# Fitting an antibody to a CHAD domain-containing protein

How do you grip a surface that is both charged and greasy? Our site, on a CHAD domain-containing protein, is mostly helical, with arginines and a lysine scattered among leucines and valines. Covering those hydrophobic side chains also takes water away from their charged neighbours.

Here is the target: MSHRLISDLQTRVDRWFDTMMADEARLRSYQRDLLAMRRLSPRPRCTVSFTLRQCVAARKMARHARQALTSCRNNIKALSGTHHQ

And here is the starting antibody Fv: VH: EVQLVESGGGLVQPGGSLRLSCAASGFTFSSFFMNWVRQAPGKGLEWVGEIYSKTYFSTTHYAESVKGRFTISRDDSKNSLYLQMNSLKTEDTAVYYCARGDFSDFDDEGDLEKESPWGQGTTVTVSS VL: DIVMTQTPLSLSVTPGQPASISCKSSQSLLAPDGKNYLNWVLQKPGQSPQRLIYEASNRASGVPDRFSGSGSGTDFTLKISRVEAEDVGVYYCMQPAYYDTFGQGTKLEIK

Numbering is sequential along each chain. I'll label antibody residues heavy-chain or light-chain, so unlabelled ones are the target's. The structures and outcomes I'll describe were all computed, not measured.

In the starting model, heavy-chain E50 and light-chain D100 formed salt bridges with R45, while heavy-chain N35 and the light-chain CDR3 backbone hydrogen-bonded to it. Heavy-chain CDR2 aromatics covered L34, R38, V48 and L52, and heavy-chain CDR3 reached R53. This design was our first lead.

Trial 1. The heavy-chain G110→E variant's predicted affinity stayed about level with the current lead's. Neither glycine nor glutamate made a lasting target contact from this CDR3 position, so the added charge had no evident partner. Heavy-chain T55 picked up packing on L52, but the lead stood.

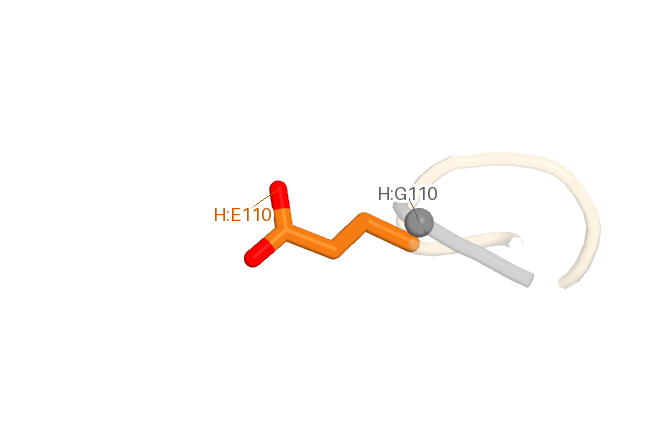
Heavy-chain G110→E is shown with the old residue gray and the new one orange; target residues, blue in the close-ups, are too distant to appear here. Only one of the repeated predictions is pictured each time, with dashes for its possible hydrogen bonds; the text follows the consensus of the predictions, so the two can differ.

Trial 2. With heavy-chain F103→S and light-chain A97→N/Y98→D in place, the antibody was predicted to underperform the current lead. Heavy-chain F103 had rested against R45, C46 and S49, and light-chain Y98 against R43 and P44, while both light-chain positions bonded to R45 through their backbones. The variant could not be placed reliably. Losing two aromatic rings is a plausible cause, though no single mutation can be blamed.

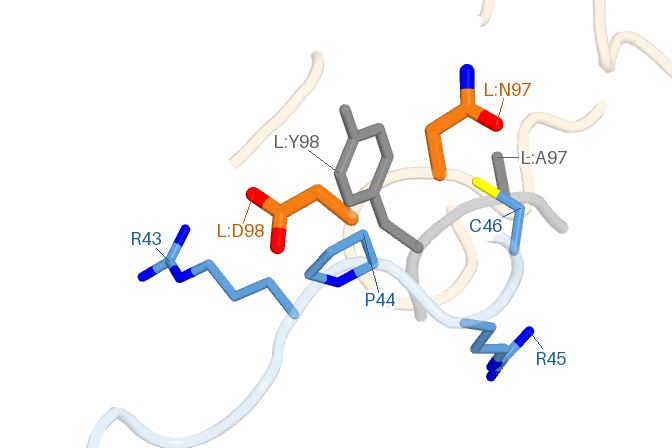
Light-chain A97→N/Y98→D is overlaid on the earlier pose, beside target R43, P44, R45 and C46.

Trial 3. Against the current lead, heavy-chain F106→D/G110→E with light-chain A97→Y won on predicted binding, and all three were carried forward. Light-chain Y97 kept alanine's backbone hydrogen bond to R45 and added packing against P44 and C46. Heavy-chain F106 had only grazed R53; both new acids did likewise, the aspartate also brushing K60, and heavy-chain E113 gained a salt bridge to R53. Fuller coverage of the target's loop or more negative charge near its basic helix could have helped.

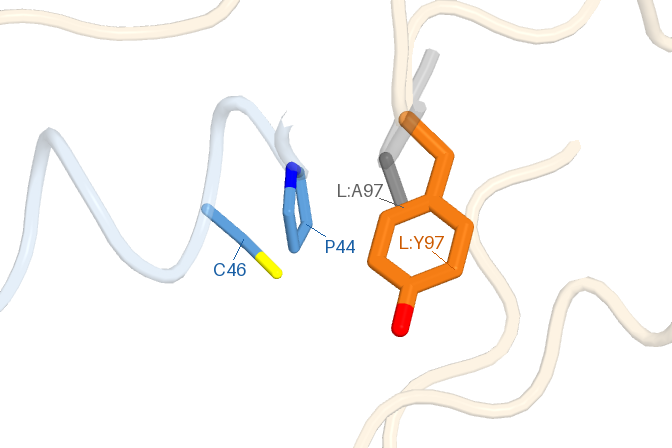
Light-chain A97→Y is shown with target P44 and C46.

Trial 4. The complex carrying heavy-chain Y52→F and light-chain Y97→F/Y98→D was predicted to hold far less tightly than the current lead's. Those tyrosines had covered, respectively, V48, the P44 and C46 pair, and P42 through P44. No dependable pose emerged. Two mutations merely removed hydroxyls, so I suspect the aspartate, a charge placed beside prolines, but it was never tested alone.

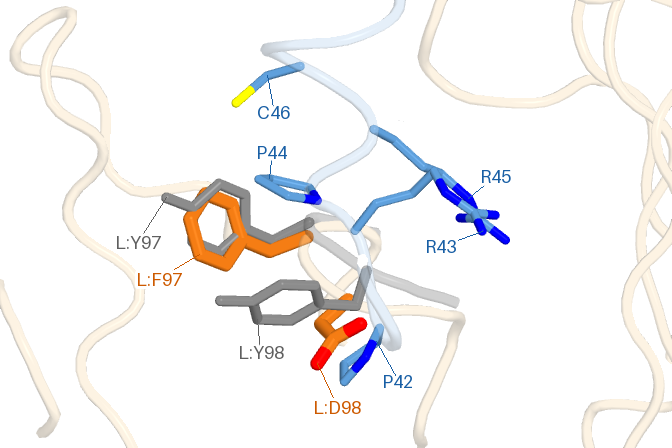
Light-chain Y97→F/Y98→D is overlaid on the earlier pose, along target P42 through C46.

Trial 5. The variant with heavy-chain N35→W/D107→Y and light-chain A31→V was dropped, with far worse predicted binding. In the lead, heavy-chain N35 hydrogen-bonded to R45, heavy-chain D107 paired with R53, and light-chain A31 skimmed C46. The variant's placement was too uncertain to read new contacts. A bulky tryptophan may have crowded the polar pocket around R45.

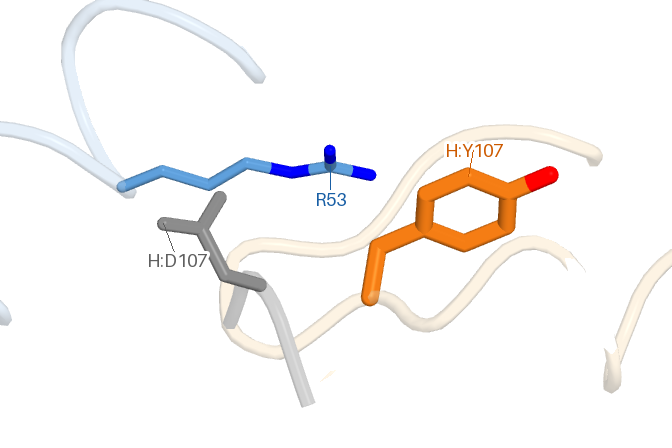
Heavy-chain D107→Y is overlaid on the earlier pose, near target R53.

Trial 6. The light-chain Y98→L variant's predicted affinity rose above the current lead's, and it took over. Leucine kept the packing on P42 and R43 and the backbone hydrogen bond to R45, while giving up P44. Notice that it did better while touching less. A compact hydrophobic side chain may suit this loop, though the contacts alone don't explain the gain.

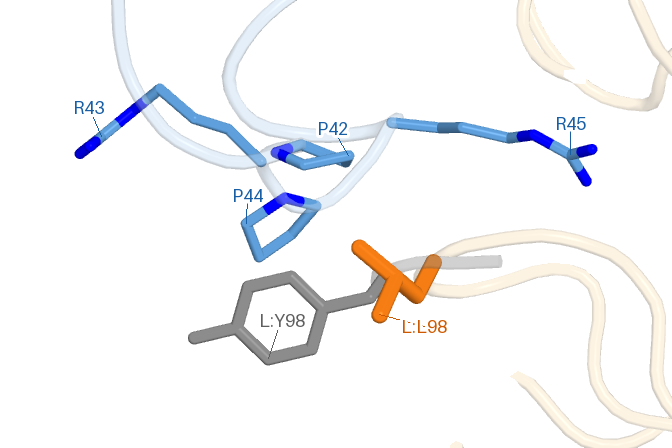
Light-chain Y98→L is shown with target P42, R43, P44 and R45.

Trial 7. With heavy-chain F33→Q/D107→E in place, the antibody was predicted to outbind the current lead, and both mutations stayed. In CDR1, phenylalanine had lain against S49 and L52, whereas glutamine leaned on R45, perhaps a suitable neighbour for a polar amide. Glutamate still lay along R53 but lacked aspartate's salt bridge. Meanwhile, light-chain Y99 met P42 and replaced light-chain L98 in making a backbone hydrogen bond to R45. This trial alone could not separate the two mutations.

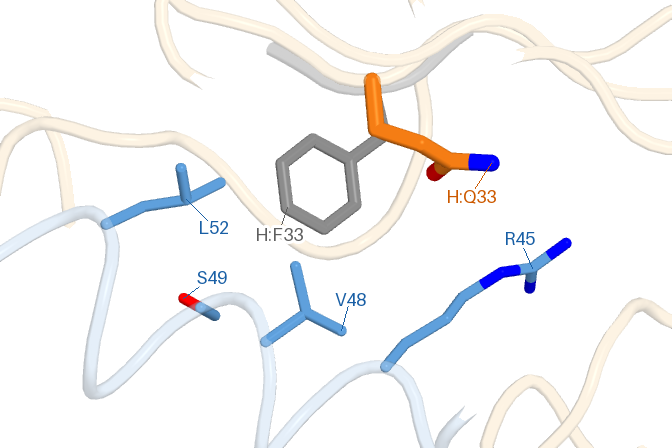
Heavy-chain F33→Q is shown with target R45, V48, S49 and L52.

Trial 8. Against the current lead, heavy-chain E107→Q roughly tied on predicted binding and was not kept. The neutral amide only brushed R53, where glutamate had packed, and the heavy-chain S104 backbone gained a hydrogen bond to that arginine. The charge here seemed dispensable.

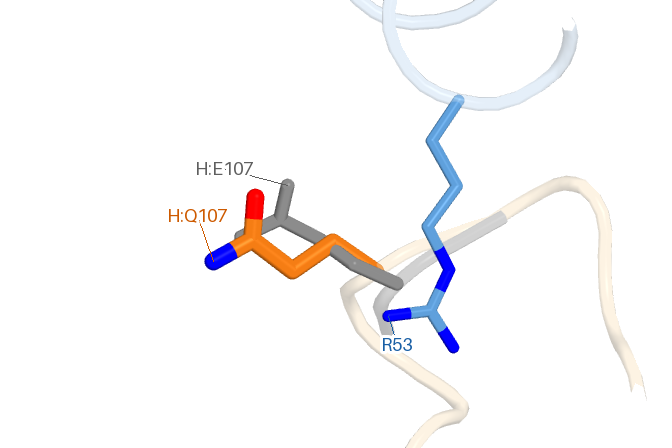
Heavy-chain E107→Q is shown beside target R53.

Trial 9. The complex carrying heavy-chain Q33→E and light-chain A31→F/L98→Q was computed to hold less tightly than the current lead's. Yet the glutamate turned packing on R45 into a salt bridge, and the phenylalanine covered C46, T47 and F50, where alanine had hardly reached C46. Light-chain Q98 traded leucine's packing on P42 for a backbone bond to R45. Elsewhere, heavy-chain F103 shifted from R45 to L52, and heavy-chain T55 left C55. Lost packing, or the cost of burying another acid, may have outweighed the additions.

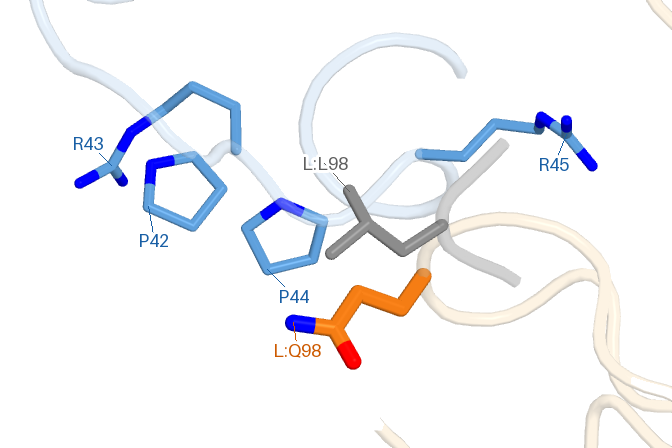
Light-chain L98→Q is shown with target P42, R43, P44 and R45.

Trial 10. The light-chain P96→L variant brought no predicted gain or loss, so proline stayed. Its backbone hydrogen bond to R45 gave way to a glancing contact, and heavy-chain Q33 also left R45. Heavy-chain S104 moved its backbone bond from S49 to R53, and heavy-chain E110 formed a salt bridge there, which may have compensated.

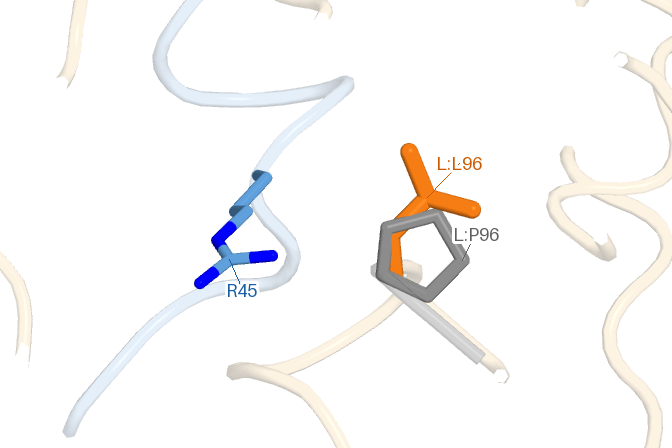
Light-chain P96→L is shown beside target R45.

Trial 11. The heavy-chain E107→D variant's predicted affinity stayed level with the current lead's. Aspartate kept the packing on R53 and restored the salt bridge, to no evident benefit. Because this undid half of trial 7 without a penalty, it pointed to heavy-chain F33→Q as the likely source of that gain.

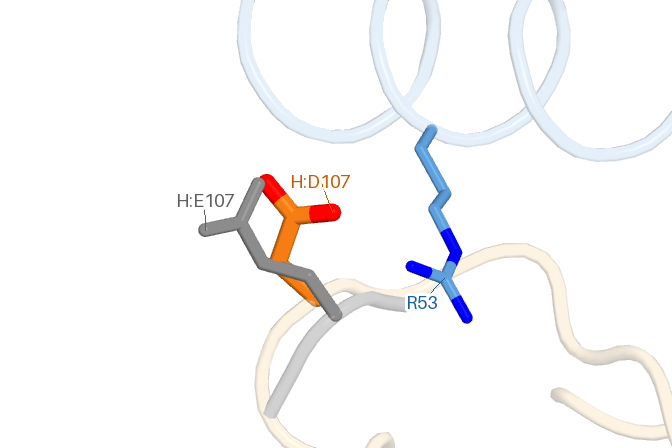
Heavy-chain E107→D is shown beside target R53.

Trial 12. With heavy-chain E107→D and light-chain L98→N in place, the antibody was expected to bind more weakly than the current lead. Aspartate again paired with R53, while asparagine only skimmed P42 and R43, losing leucine's packing on the proline. Since the aspartate alone had been neutral, the asparagine probably carried the cost. A small polar amide seemed a poor match for that nonpolar ring.

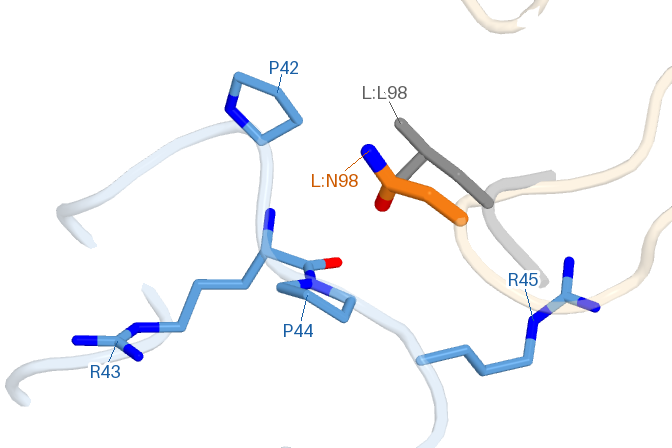
Light-chain L98→N is shown with target P42, R43, P44 and R45.

Trial 13. Against the current lead, heavy-chain E107→T came out about even on modelled binding. Threonine rested on R53 as glutamate had. That arginine gained a backbone hydrogen bond from heavy-chain S104 and a salt bridge from heavy-chain E110, suggesting that neighbours in this acidic loop could satisfy it.

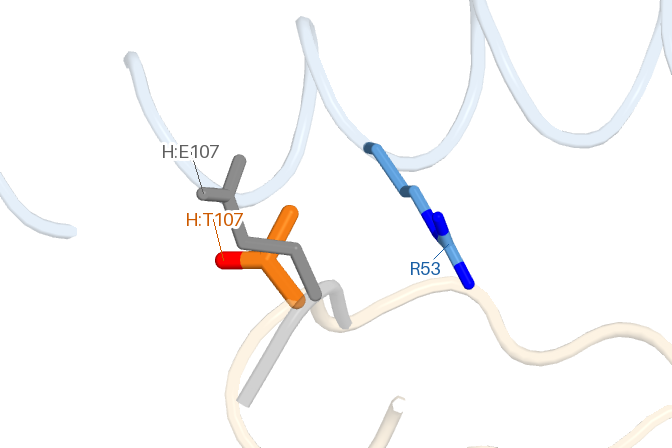
Heavy-chain E107→T is shown beside target R53.

Trial 14. The complex carrying heavy-chain F57→Y/D106→S/E107→D was predicted to hold about as tightly as the current lead's. Tyrosine kept phenylalanine's contacts with L35 and R38 but lost L34. Serine gave up the V56 packing and K60 salt bridge that heavy-chain D106 made in the lead. In return, heavy-chain D107 paired with R53, and heavy-chain T59 hydrogen-bonded to R38. These changes may have cancelled, or each mattered little.

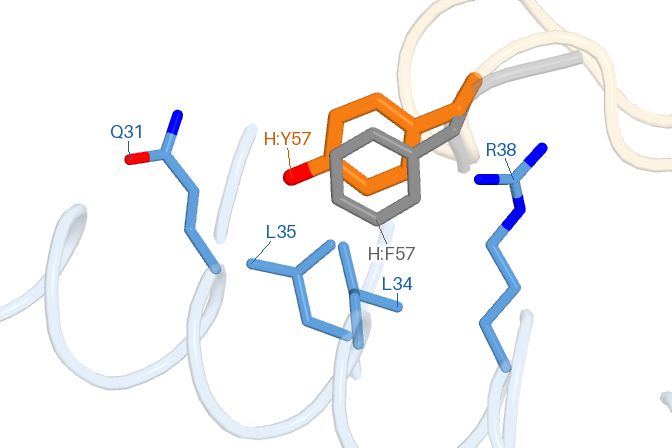
Heavy-chain F57→Y is shown with target Q31, L34, L35 and R38.

Trial 15. The variant with heavy-chain D105→Y/D108→E and light-chain Y99→W was set aside, with weaker predicted binding. The new tyrosine covered S49 and L52, where aspartate had covered L52 and V56, and the glutamate preserved the K60 salt bridge. Tryptophan stayed on P42, but the backbone bond to R45 passed to light-chain L98. Either larger ring might have disturbed its loop's fit; we cannot tell which mutation was responsible.

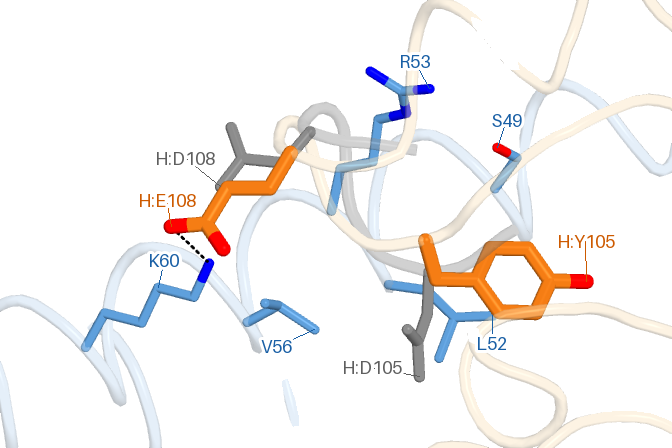
Heavy-chain D105→Y/D108→E is shown with target S49, L52, R53, V56 and K60.

Trial 16. The heavy-chain D108→I variant's computed affinity remained near the current lead's. Aspartate's salt bridge to K60 disappeared, and isoleucine found no steady partner. That ion pair apparently contributed little, as often happens when water competes for both charges.

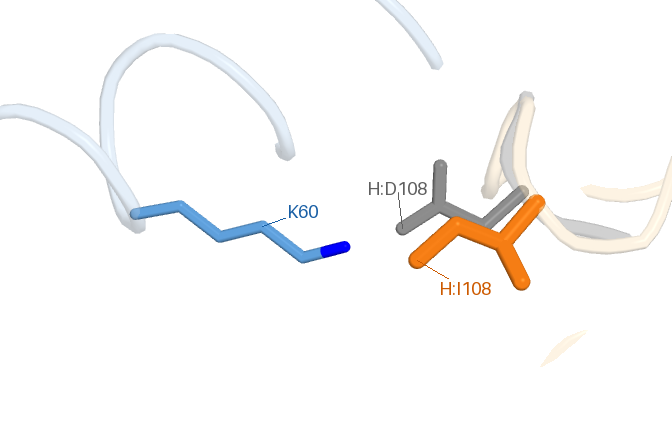
Heavy-chain D108→I is shown near target K60.

Trial 17. With heavy-chain E107→Y in place, the antibody was predicted to match the current lead, which stayed. Tyrosine preserved the packing on R53 and added a hydrogen bond to Q54. Its acceptance here suggested that trial 5 had suffered from its other mutations, although the surrounding sequence had since changed.

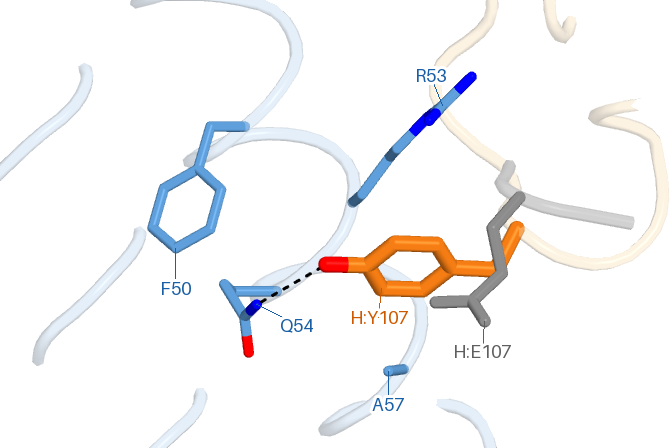
Heavy-chain E107→Y is shown with target F50, R53, Q54 and A57.

The best design overall was therefore the one from trial 7, carrying heavy-chain F33→Q/F106→D/D107→E/G110→E and light-chain A97→Y/Y98→L. Its predicted binding was far better than the start's, with moderate confidence in the modelled interface.

Here is its sequence: VH: EVQLVESGGGLVQPGGSLRLSCAASGFTFSSFQMNWVRQAPGKGLEWVGEIYSKTYFSTTHYAESVKGRFTISRDDSKNSLYLQMNSLKTEDTAVYYCARGDFSDDEDEEDLEKESPWGQGTTVTVSS VL: DIVMTQTPLSLSVTPGQPASISCKSSQSLLAPDGKNYLNWVLQKPGQSPQRLIYEASNRASGVPDRFSGSGSGTDFTLKISRVEAEDVGVYYCMQPYLYDTFGQGTKLEIK

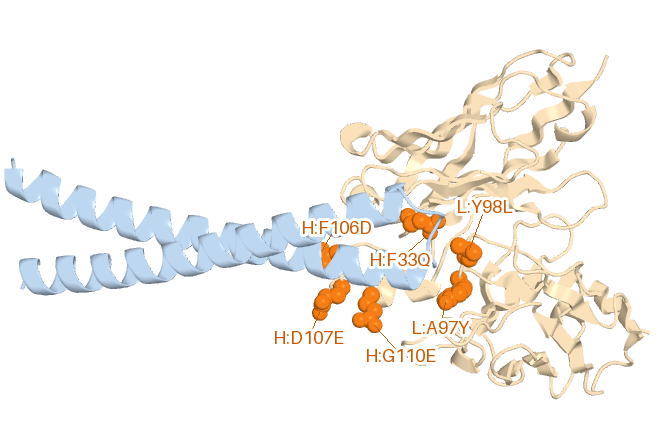
The whole final complex is shown with the target pale blue, the antibody pale orange, and side chains that differ from the start as orange spheres.

So what does this target want? The predictions favored a polar pocket around R45, with acids at heavy-chain 50 and light-chain 100, amides at heavy-chain 33 and 35, and hydrogen bonds from the light-chain CDR3 backbone. Over the neighbouring prolines, they favored leucine at light-chain 98, flanked by tyrosines whose separate contributions were not isolated. Heavy-chain Y52, Y56, F57 and F103 supplied aromatic cover for the helices. An acidic heavy-chain CDR3 faced R53 and K60, although its positions 107 and 108 could each give up their charge.

What should you avoid? Every variant with aspartate, asparagine or glutamine at light-chain 98 had weaker predicted binding. So did combinations that put large rings at heavy-chain 35 or 105, or removed the ring at heavy-chain 103, though there the blame was unresolved. And don't rely on an extra salt bridge alone: the predictions favored the fit around R45 and its loop over more ion pairs along the helix.